The target was the BACK domain of human Kelch repeat and BTB domain-containing protein 12.

Target sequence: CLGIYYFAKQIGAEDLSDRSKKYLYQHFAEVSLHEEILEIEVHQFLTLIKSDDLNISREESILDLVLRWVNHNKELRTVHLVELLKQVRLELVNPSFLRQALR

Starting antibody Fv, numbered sequentially along each chain: VH: QVQLQQSGPRLVRPSQTLSLTCAISGDSSSLSKHIWSWIRQSPSRGLEWLGRTYYSRKWRNDYAVSVKSRITVNPDTSRNQFTLQLNSVTPEDTALYYCAREEFSLSALMWAFDYWGQGTLVTVSS VL: QSALTQPASVSGSPGQSITISCTGTSSDVEDMEDVSWYQQHPDKAPKVLLYEVSKRPSGVSSRFSGSKSGNTASLTISGLQAEDQADYHCSSITSDNRYVFGGGTKLTVL

Here is the predicted structure of the unmutated complex.
């Protein structure tokens, strides 16, 4: 799904890209578990988590994804951590979850 | 310096809807930047958190299990206020109702209610 | 059936220290590391005294201190003063992001 989305953007197939994007947002909980999402570039990742269209019920899910994405390639991605965390409403994250995640 | 000013009727009949409003002053641009709760207090149950509203990509709500089927908390950004509606009230809903702001500090990991309204005693009686 | 249990009342004389406990009794209340304490005088809204077990907001007297042992958080008031006569409430956030309060403790200064 992610591969189809970015391929369609590269070749200018806006309609196919929009359909793939809608699927990603509607099924975010399922898609976020796939390793494919960890392979995308920082700007694409930032665009994804900034979107108002994400279908999430808990802010913990976004925090978890940010940390997993960074940890997938720590050497190259840690420099982006602060910018990515600005997109997370940490006040909405369960206190115990937050303490454990930031350890 | 933030003030929370409550308004709404103090007497409600059983089976009707209890409606309260909390107006925020001293911070006219920030309803979406904070978390806003309703809390009630009765002699039999003490303080009881009812629910909250907040903005995260859209306006969202969390409600206490005990009232989830009957409660609605709505923001009104144009008036910088938020409301409580509690449907199908019974005398057990008689309580002193407070609105409150939830404060968070990342450096302190603080989750506490730092500003409270003045309280509205609502009596449910026929 | 409260998830947090407090004694109904405590008392002390001016100058003494007293302690009010708050015990997590439900699986929904996790590590008790987020416990806050509120002071409430008659006919007034609660006011936060402590958060995160032991931290004081600016403007709160150092006579108020907090600690935790296991599932029990404690508020200690040293140098008890007449103005400390009030109700005291503890709170915590459950694993599903809901607030719970203890039943409250009435402090009487003798």
């Amino acid at each position: 799904c992610l591969g189809i989305y970015y391929f369609a953007k590269q070749i200018g197939a806006e309609d196919l890209s929009d359909r793939s994007k809608k699927y990603l947002y509607q099924h975010f909980a399922e898609v976020s578990l796939h390793e494919e999402i960890l392979e995308i570039e920082v700007h694409q990742f930032l665009t994804l988590i900034k979107s108002d269209d994400l279908n999430i019920s808990r802010e913990e899910s976004i925090l978890d994804l940010v940390l997993r994405w960074v940890n997938h390639n720590k050497e190259l991605r840690t420099v982006h951590l602060v910018e990515l965390l600005k997109q997370v409403r940490l006040e909405l994250v369960n206190p115990s979850f937050l303490r454990q995640a930031l350890r | 310096q933030v003030q929370l000013q409550q308004s709404g009727p103090r007497l409600v009949r059983p089976s009707q809807t209890l409606s309260l409003t909390c107006a925020i002053s001293g911070d006219s641009s920030s309803l979406s930047k904070h978390i806003w709760s309703w809390i009630r207090q009765s002699p039999s149950r003490g303080l009881e958190w009812l629910g909250r509203t907040y903005y995260s990509r859209k306006w969202r709500n969390d409600y206490a299990v005990s009232v989830k089927s009957r409660i609605t908390v709505n923001p009104d950004t144009s008036r910088n206020q938020f409301t409580l509606q509690l449907n199908s009230v019974t005398p057990e809903d008689t309580a002193l109702y407070y609105c409150a702001r939830e404060e968070f500090s990342l450096s302190a990991l603080m989750w506490a209610f730092d500003y409270w309204g003045q309280g509205t005693l609502v009596t449910v009686s026929s | 059936q409260s998830a947090l249990t407090q004694p109904a009342s405590v008392s002390g004389s001016p100058g003494q220290s007293i302690t009010i406990s708050c015990t997590g009794t439900s699986s929904d209340v996790e590590d008790m590391e987020d416990v806050s304490w509120y002071q409430q005088h008659p006919d007034k809204a609660p006011k936060v005294l402590l958060y995160e077990v032991s931290k004081r907001p600016s403007g709160v007297s150092s006579r108020f201190s907090g600690s935790k042992s296991g599932n029990t958080a404690s508020l200690t008031i040293s140098g008890l003063q007449a103005e400390d006569q009030a109700d005291y409430h503890c709170s915590s956030i459950t694993s599903d992001n809901r607030y719970v309060f203890g039943g409250g403790t009435k402090l009487t200064v003798l």

All structures and outcomes below were computational predictions, untested by experiment.

## Round 1

Heavy-chain isoleucine 35 to asparagine was paired with light-chain aspartate 31 to leucine. Ile35 had rested against target Glu91 and Leu92, and Asp31 had hydrogen-bonded to target Ser96. The predicted binding verdict, relative to the starting parent, was unfavorable. No reliable pose emerged, and neither replacement could be blamed individually.

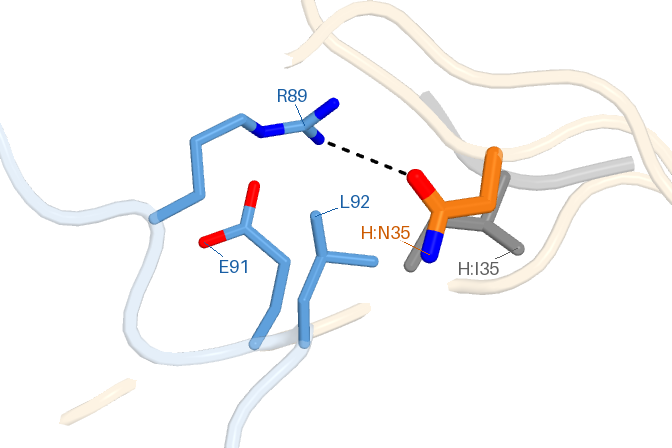
Heavy-chain isoleucine 35 (gray) to asparagine (orange), with target Arg89, Glu91 and Leu92 (blue). The close-ups each come from a single predicted structure, whose polar contacts are dashed; the text follows the consensus of the predictions, so the two can differ.

## Round 2

Heavy-chain serine 29 to threonine altered a residue lacking persistent target contact. By the model's reckoning, the variant bound about as well as the parent, which was retained. Thr29 also stayed off the target, probably explaining the indifference.

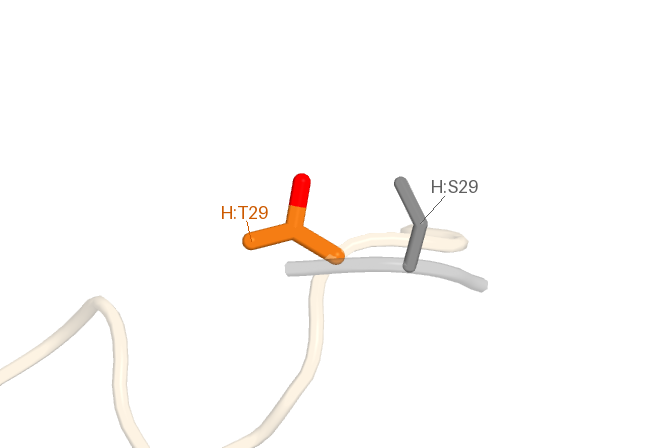
Heavy-chain serine 29 to threonine, with no target residue nearby.

## Round 3

Heavy-chain tyrosine 54 to lysine accompanied light-chain glutamate 33 to phenylalanine. Tyr54 had contacted target Leu92, and the Glu33 backbone had hydrogen-bonded to target Arg99. This sequence was predicted to bind more loosely than the parent. Its placement was too uncertain to reveal why.

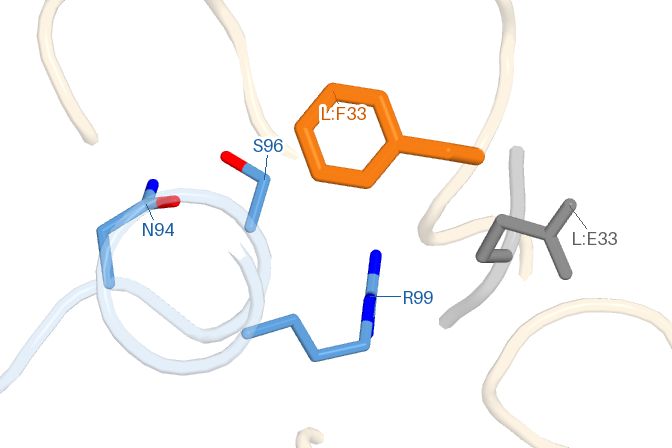
Light-chain glutamate 33 to phenylalanine, with target Asn94, Ser96 and Arg99.

## Round 4

The heavy-chain replacements were arginine 60 to lysine, glutamate 102 to isoleucine and leucine 109 to phenylalanine. Arg60 had lain against target Ile56 and hydrogen-bonded to its backbone. Glu102 had only grazed target Glu91, as Leu109 had target Leu98 and Arg99.

The computed verdict was favorable, and this variant became the parent. Lys60 kept the hydrogen bond, Ile102 made no lasting contact, and Phe109 packed against target Leu90 and Leu98. Light-chain Asp34 gained a salt bridge to target Arg99. Better hydrophobic coverage or less repulsion near target Glu91 may have helped, but the contributions were not separated.

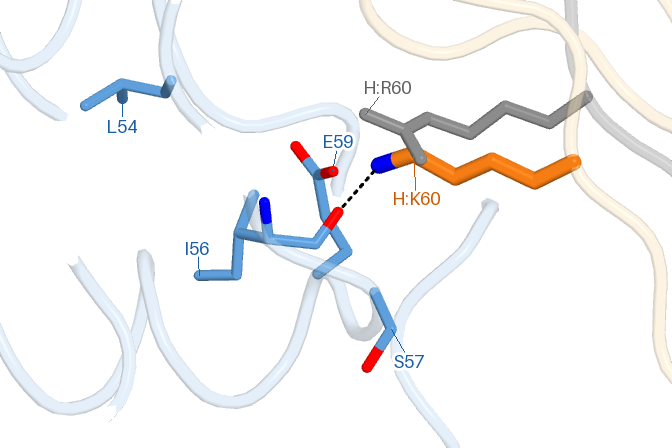
Heavy-chain arginine 60 to lysine, with target Ile56, Ser57 and Glu59.

## Round 5

Heavy-chain isoleucine 35 to threonine changed a side chain resting on target Leu92. The model rated the variant a weaker binder than its parent. Thr35 only brushed that leucine, suggesting, consistent with the earlier asparagine, that polar residues covered it poorly.

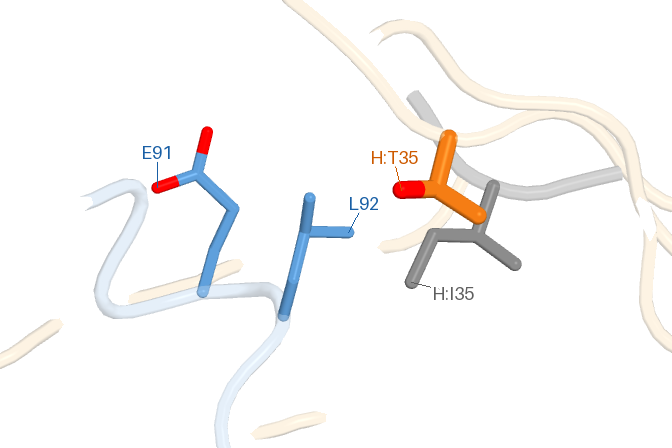
Heavy-chain isoleucine 35 to threonine, with target Glu91 and Leu92.

## Round 6

Light-chain aspartate 34 to isoleucine replaced a residue that touched target Pro95 and paired with target Arg99. Predicted binding was looser than the parent's. No dependable pose resulted, but losing a negative charge beside the arginine was a plausible cause.

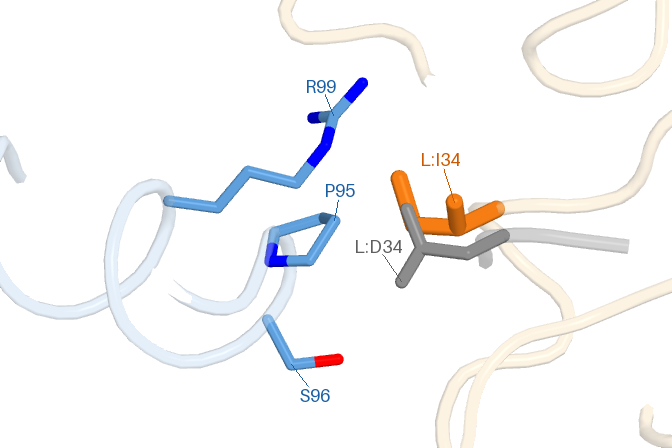
Light-chain aspartate 34 to isoleucine, with target Pro95, Ser96 and Arg99.

## Round 7

Heavy-chain arginine 57 to lysine joined heavy-chain lysine 60 to phenylalanine. Arg57 had hydrogen-bonded to the target backbone at Ile49 and Gln87, contacted target Leu54 and formed a salt bridge with target Glu59. Lys60 had bonded to the target Ile56 backbone.

The predicted verdict was unfavorable, with no clear binding geometry. Lysine has fewer hydrogen-bond donors than arginine and phenylalanine's side chain has none, so either replacement could have weakened backbone recognition.

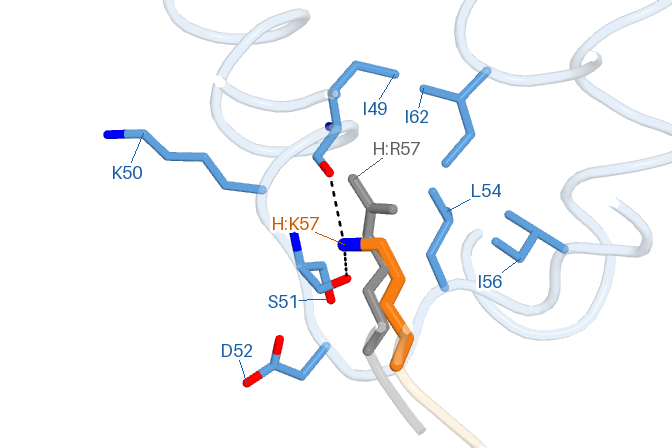
Heavy-chain arginine 57 to lysine, with target Ile49, Ser51, Asp52 and Leu54.

## Round 8

Heavy-chain lysine 60 to serine and tryptophan 111 to tyrosine were combined with light-chain glutamate 33 to tyrosine. On the target, Lys60 had engaged the Ile56 backbone, Trp111 had covered Leu92, Val93 and Pro95, and Glu33 had touched Arg99.

The variant was modelled as a weaker binder than the parent. Ser60 lost contact, while Tyr33 still met target Arg99. Tyr111 hydrogen-bonded to the target backbone at Leu90 and Val93 and lay against target Glu91 and Pro95. These bonds perhaps failed to offset the losses, which included the light-chain Asp31 salt bridge to target Arg99.

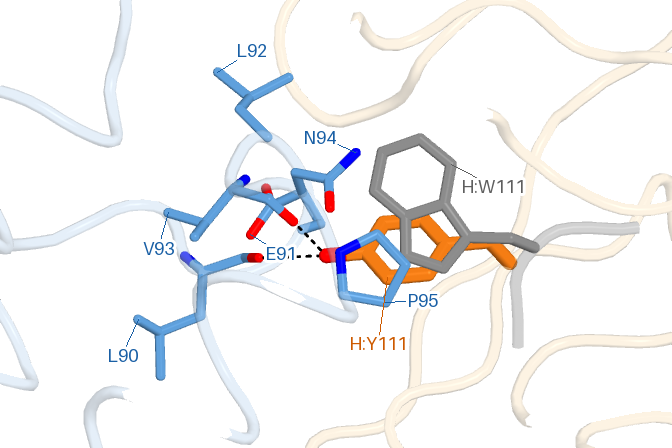
Heavy-chain tryptophan 111 to tyrosine, with target Leu90 through Pro95.

## Round 9

Heavy-chain serine 32 to tryptophan came with heavy-chain tryptophan 111 to lysine. Ser32 had skimmed target Arg89, and Trp111 had covered target Leu92, Val93 and Pro95. The sequence was predicted to bind far more loosely and could not be placed reliably. Charge on a hydrophobic patch, or crowding at position 32, may have contributed.

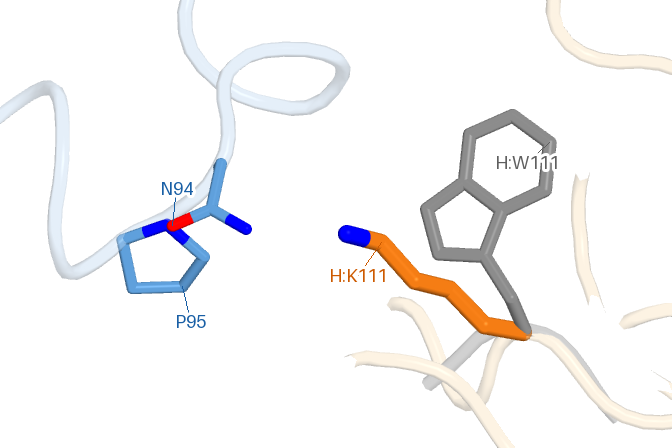
Heavy-chain tryptophan 111 to lysine, with target Asn94 and Pro95 and the parent overlaid on the new pose.

## Round 10

Heavy-chain lysine 60 to tryptophan and phenylalanine 109 to asparagine accompanied light-chain asparagine 97 to tyrosine. On the target, Lys60 had bonded to the Ile56 backbone, Phe109 had covered Leu90 and Leu98, and Asn97 had hydrogen-bonded to Glu60 and Asn94. The computed verdict was strongly unfavorable. No trustworthy pose remained, possibly because polar and hydrophobic contacts were disrupted together.

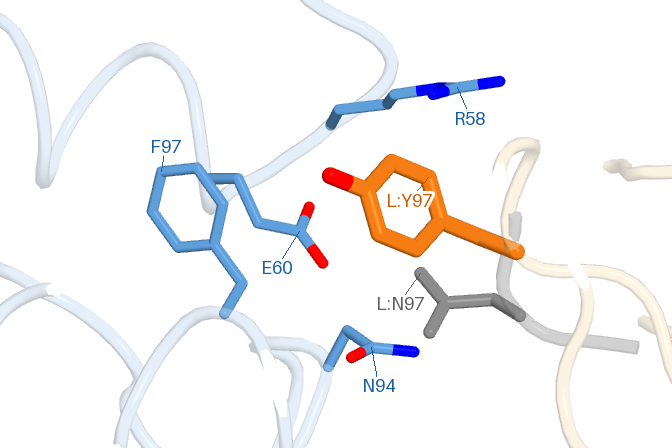
Light-chain asparagine 97 to tyrosine, with target Arg58, Glu60, Asn94 and Phe97.

## Round 11

Heavy-chain arginine 57 to threonine was paired with light-chain asparagine 97 to serine. Arg57 had engaged target Ile49, Leu54, Glu59 and Gln87, while Asn97 had bonded to target Glu60 and Asn94. By the model's reckoning, this was a far weaker binder than the parent. Its contacts were unresolved, but the shorter side chains may have fallen short of their partners.

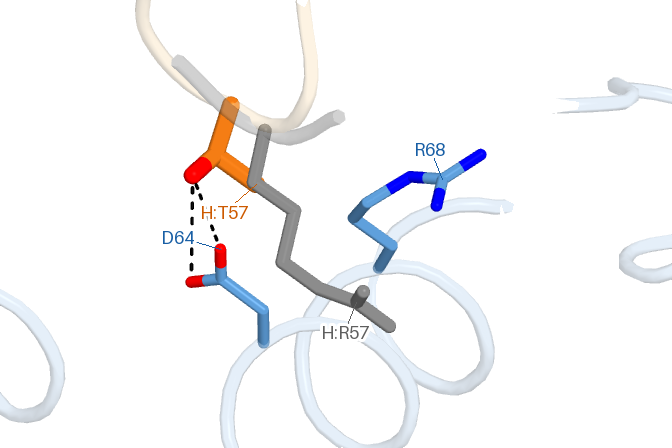
Heavy-chain arginine 57 to threonine, with target Asp64 and Arg68 and the parent overlaid on the new pose.

## Round 12

Heavy-chain serine 56 to histidine replaced a hydrogen-bond partner of target Glu59. The sequence was expected to bind more loosely than the parent. The pose was uncertain, though the ring may have been too bulky for a site suited to a hydroxyl.

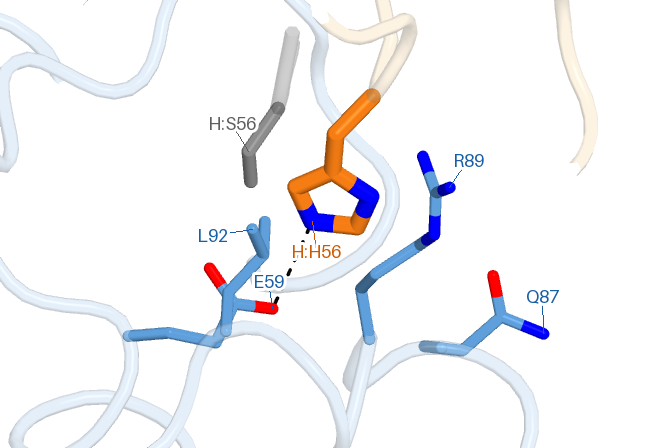
Heavy-chain serine 56 to histidine, with target Glu59, Gln87, Arg89 and Leu92.

## Round 13

Heavy-chain serine 29 to threonine recurred alongside heavy-chain phenylalanine 104 to glycine. Ser29 had lacked stable contact, whereas Phe104 had leaned on target Glu91. The predicted verdict was unfavorable. Thr29 remained unengaged, and Gly104 only grazed target Arg89 and Glu91. Since Thr29 alone had been roughly neutral earlier, lost packing or added flexibility at 104 seemed the likelier cause.

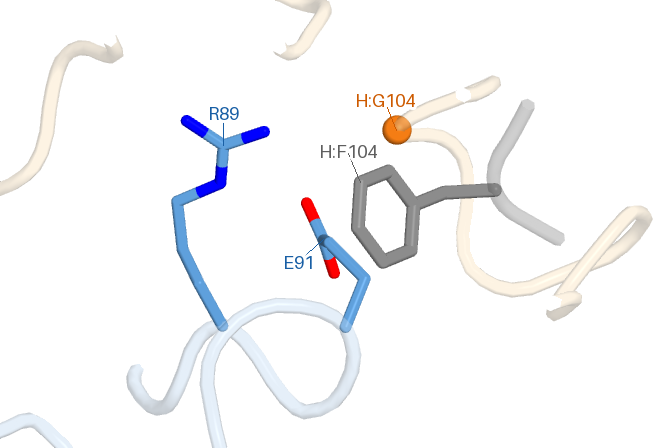
Heavy-chain phenylalanine 104 to glycine, with target Arg89 and Glu91 and the parent overlaid on the new pose.

## Round 14

Heavy-chain tryptophan 111 to leucine joined light-chain glutamate 33 to serine and serine 95 to tryptophan. On the target, Trp111 had covered Leu92, Val93 and Pro95, Glu33 had touched Arg99, and the Ser95 backbone had bonded to Arg58.

The model judged this a slightly weaker binder than the parent. Leu111 retained only target Pro95, Ser33 scarcely reached target Arg99, and the Trp95 backbone bonded to target Asn94. Added packing by heavy-chain Ile35 and Phe104 may have cushioned the losses.

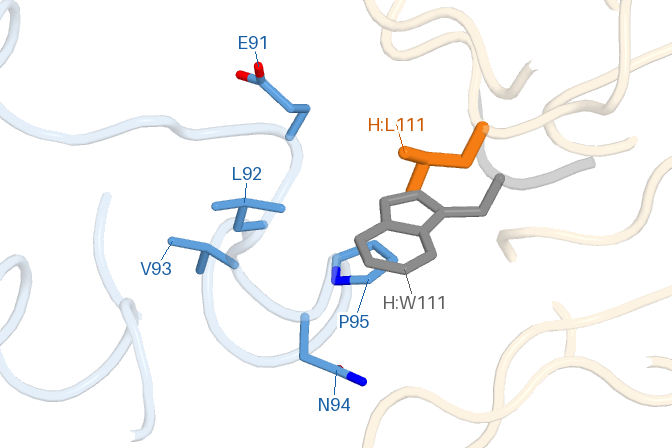
Heavy-chain tryptophan 111 to leucine, with target Glu91 through Pro95.

## Round 15

Heavy-chain glutamate 103 to asparagine and alanine 112 to asparagine altered residues without sustained target contact. The sequence was predicted to bind slightly more tightly and became the parent. Neither asparagine engaged the target, so the effect was presumably indirect. Heavy-chain Ile35, Phe104 and Phe109 gained packing against target Glu91, Leu90 and Pro95, respectively, although light-chain Asp34 lost its salt bridge.

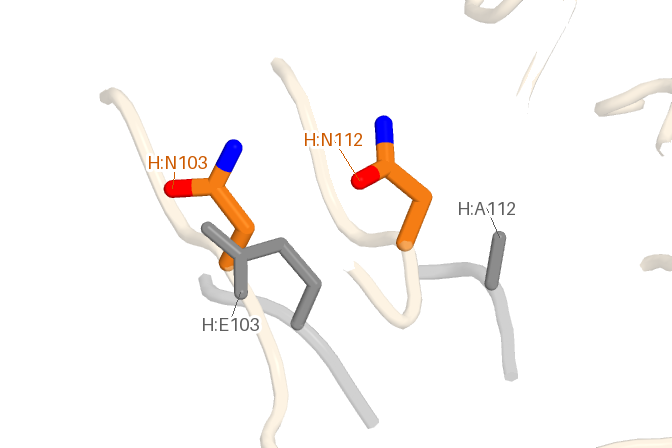
Heavy-chain glutamate 103 to asparagine and alanine 112 to asparagine, with no target residue nearby.

## Round 16

Heavy-chain phenylalanine 104 to lysine replaced a ring lying against target Leu90 and Glu91. The predicted verdict was favorable, and the replacement was kept. Lys104 packed along target Glu91 and hydrogen-bonded to its backbone, a bond that heavy-chain Trp111 gave up. The light-chain Asp34 salt bridge returned. Unlike glycine, lysine preserved packing, and its positive charge probably suited the glutamate better than a neutral ring.

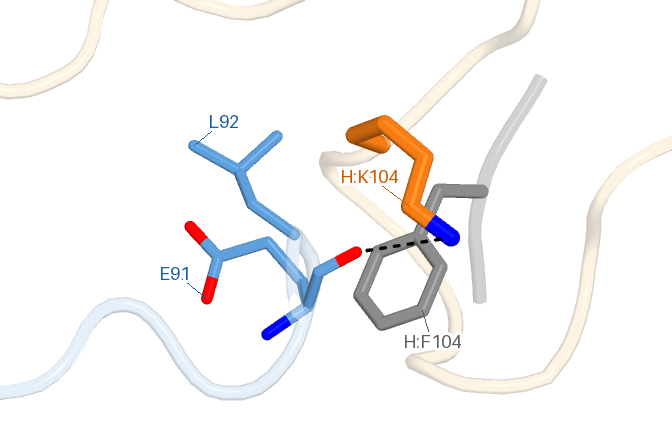
Heavy-chain phenylalanine 104 to lysine, with target Glu91 and Leu92 and the parent overlaid on the new pose.

## Final design

The best design overall: VH: QVQLQQSGPRLVRPSQTLSLTCAISGDSSSLSKHIWSWIRQSPSRGLEWLGRTYYSRKWKNDYAVSVKSRITVNPDTSRNQFTLQLNSVTPEDTALYYCARINKSLSAFMWNFDYWGQGTLVTVSS VL: QSALTQPASVSGSPGQSITISCTGTSSDVEDMEDVSWYQQHPDKAPKVLLYEVSKRPSGVSSRFSGSKSGNTASLTISGLQAEDQADYHCSSITSDNRYVFGGGTKLTVL

It carried heavy-chain Lys60, Ile102, Asn103, Lys104, Phe109 and Asn112 from rounds 4, 15 and 16. Its predicted binding was far better than the starting design's, with moderate confidence in the interface.

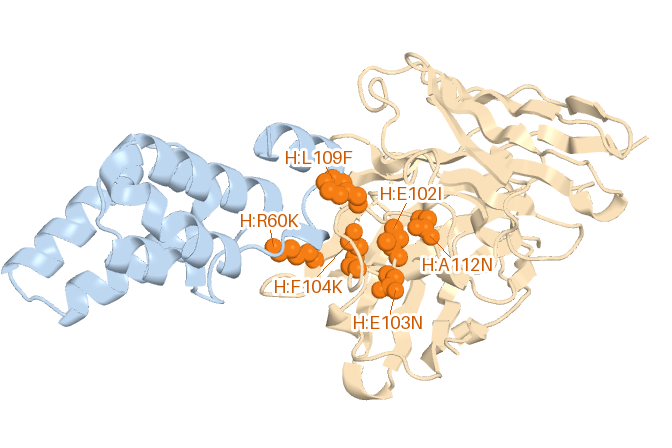
The final complex, with the target pale blue, the binder pale orange and replaced side chains as orange spheres.

The predictions favored hydrophobic coverage of target Leu92, Pro95 and Leu98, supplied by heavy-chain Ile35 and the aromatic Tyr54, Phe109 and Trp111. They also favored long, basic hydrogen-bond donors reaching the target backbone from heavy-chain positions 57, 60 and 104. Compact polar partners completed the interface: heavy-chain Ser56 for target Glu59, light-chain Asn97 for target Glu60 and Asn94, and acidic light-chain Asp34, supported by Glu52, for target Arg99.

Single replacements argued against a small polar residue at heavy-chain 35, bulk at heavy-chain 56 and a hydrophobic residue at light-chain 34. Combined replacements argued, less decisively, against shortening heavy-chain Arg57, removing the side chain at heavy-chain 104, or exchanging heavy-chain Phe109 or Trp111 for polar or charged residues.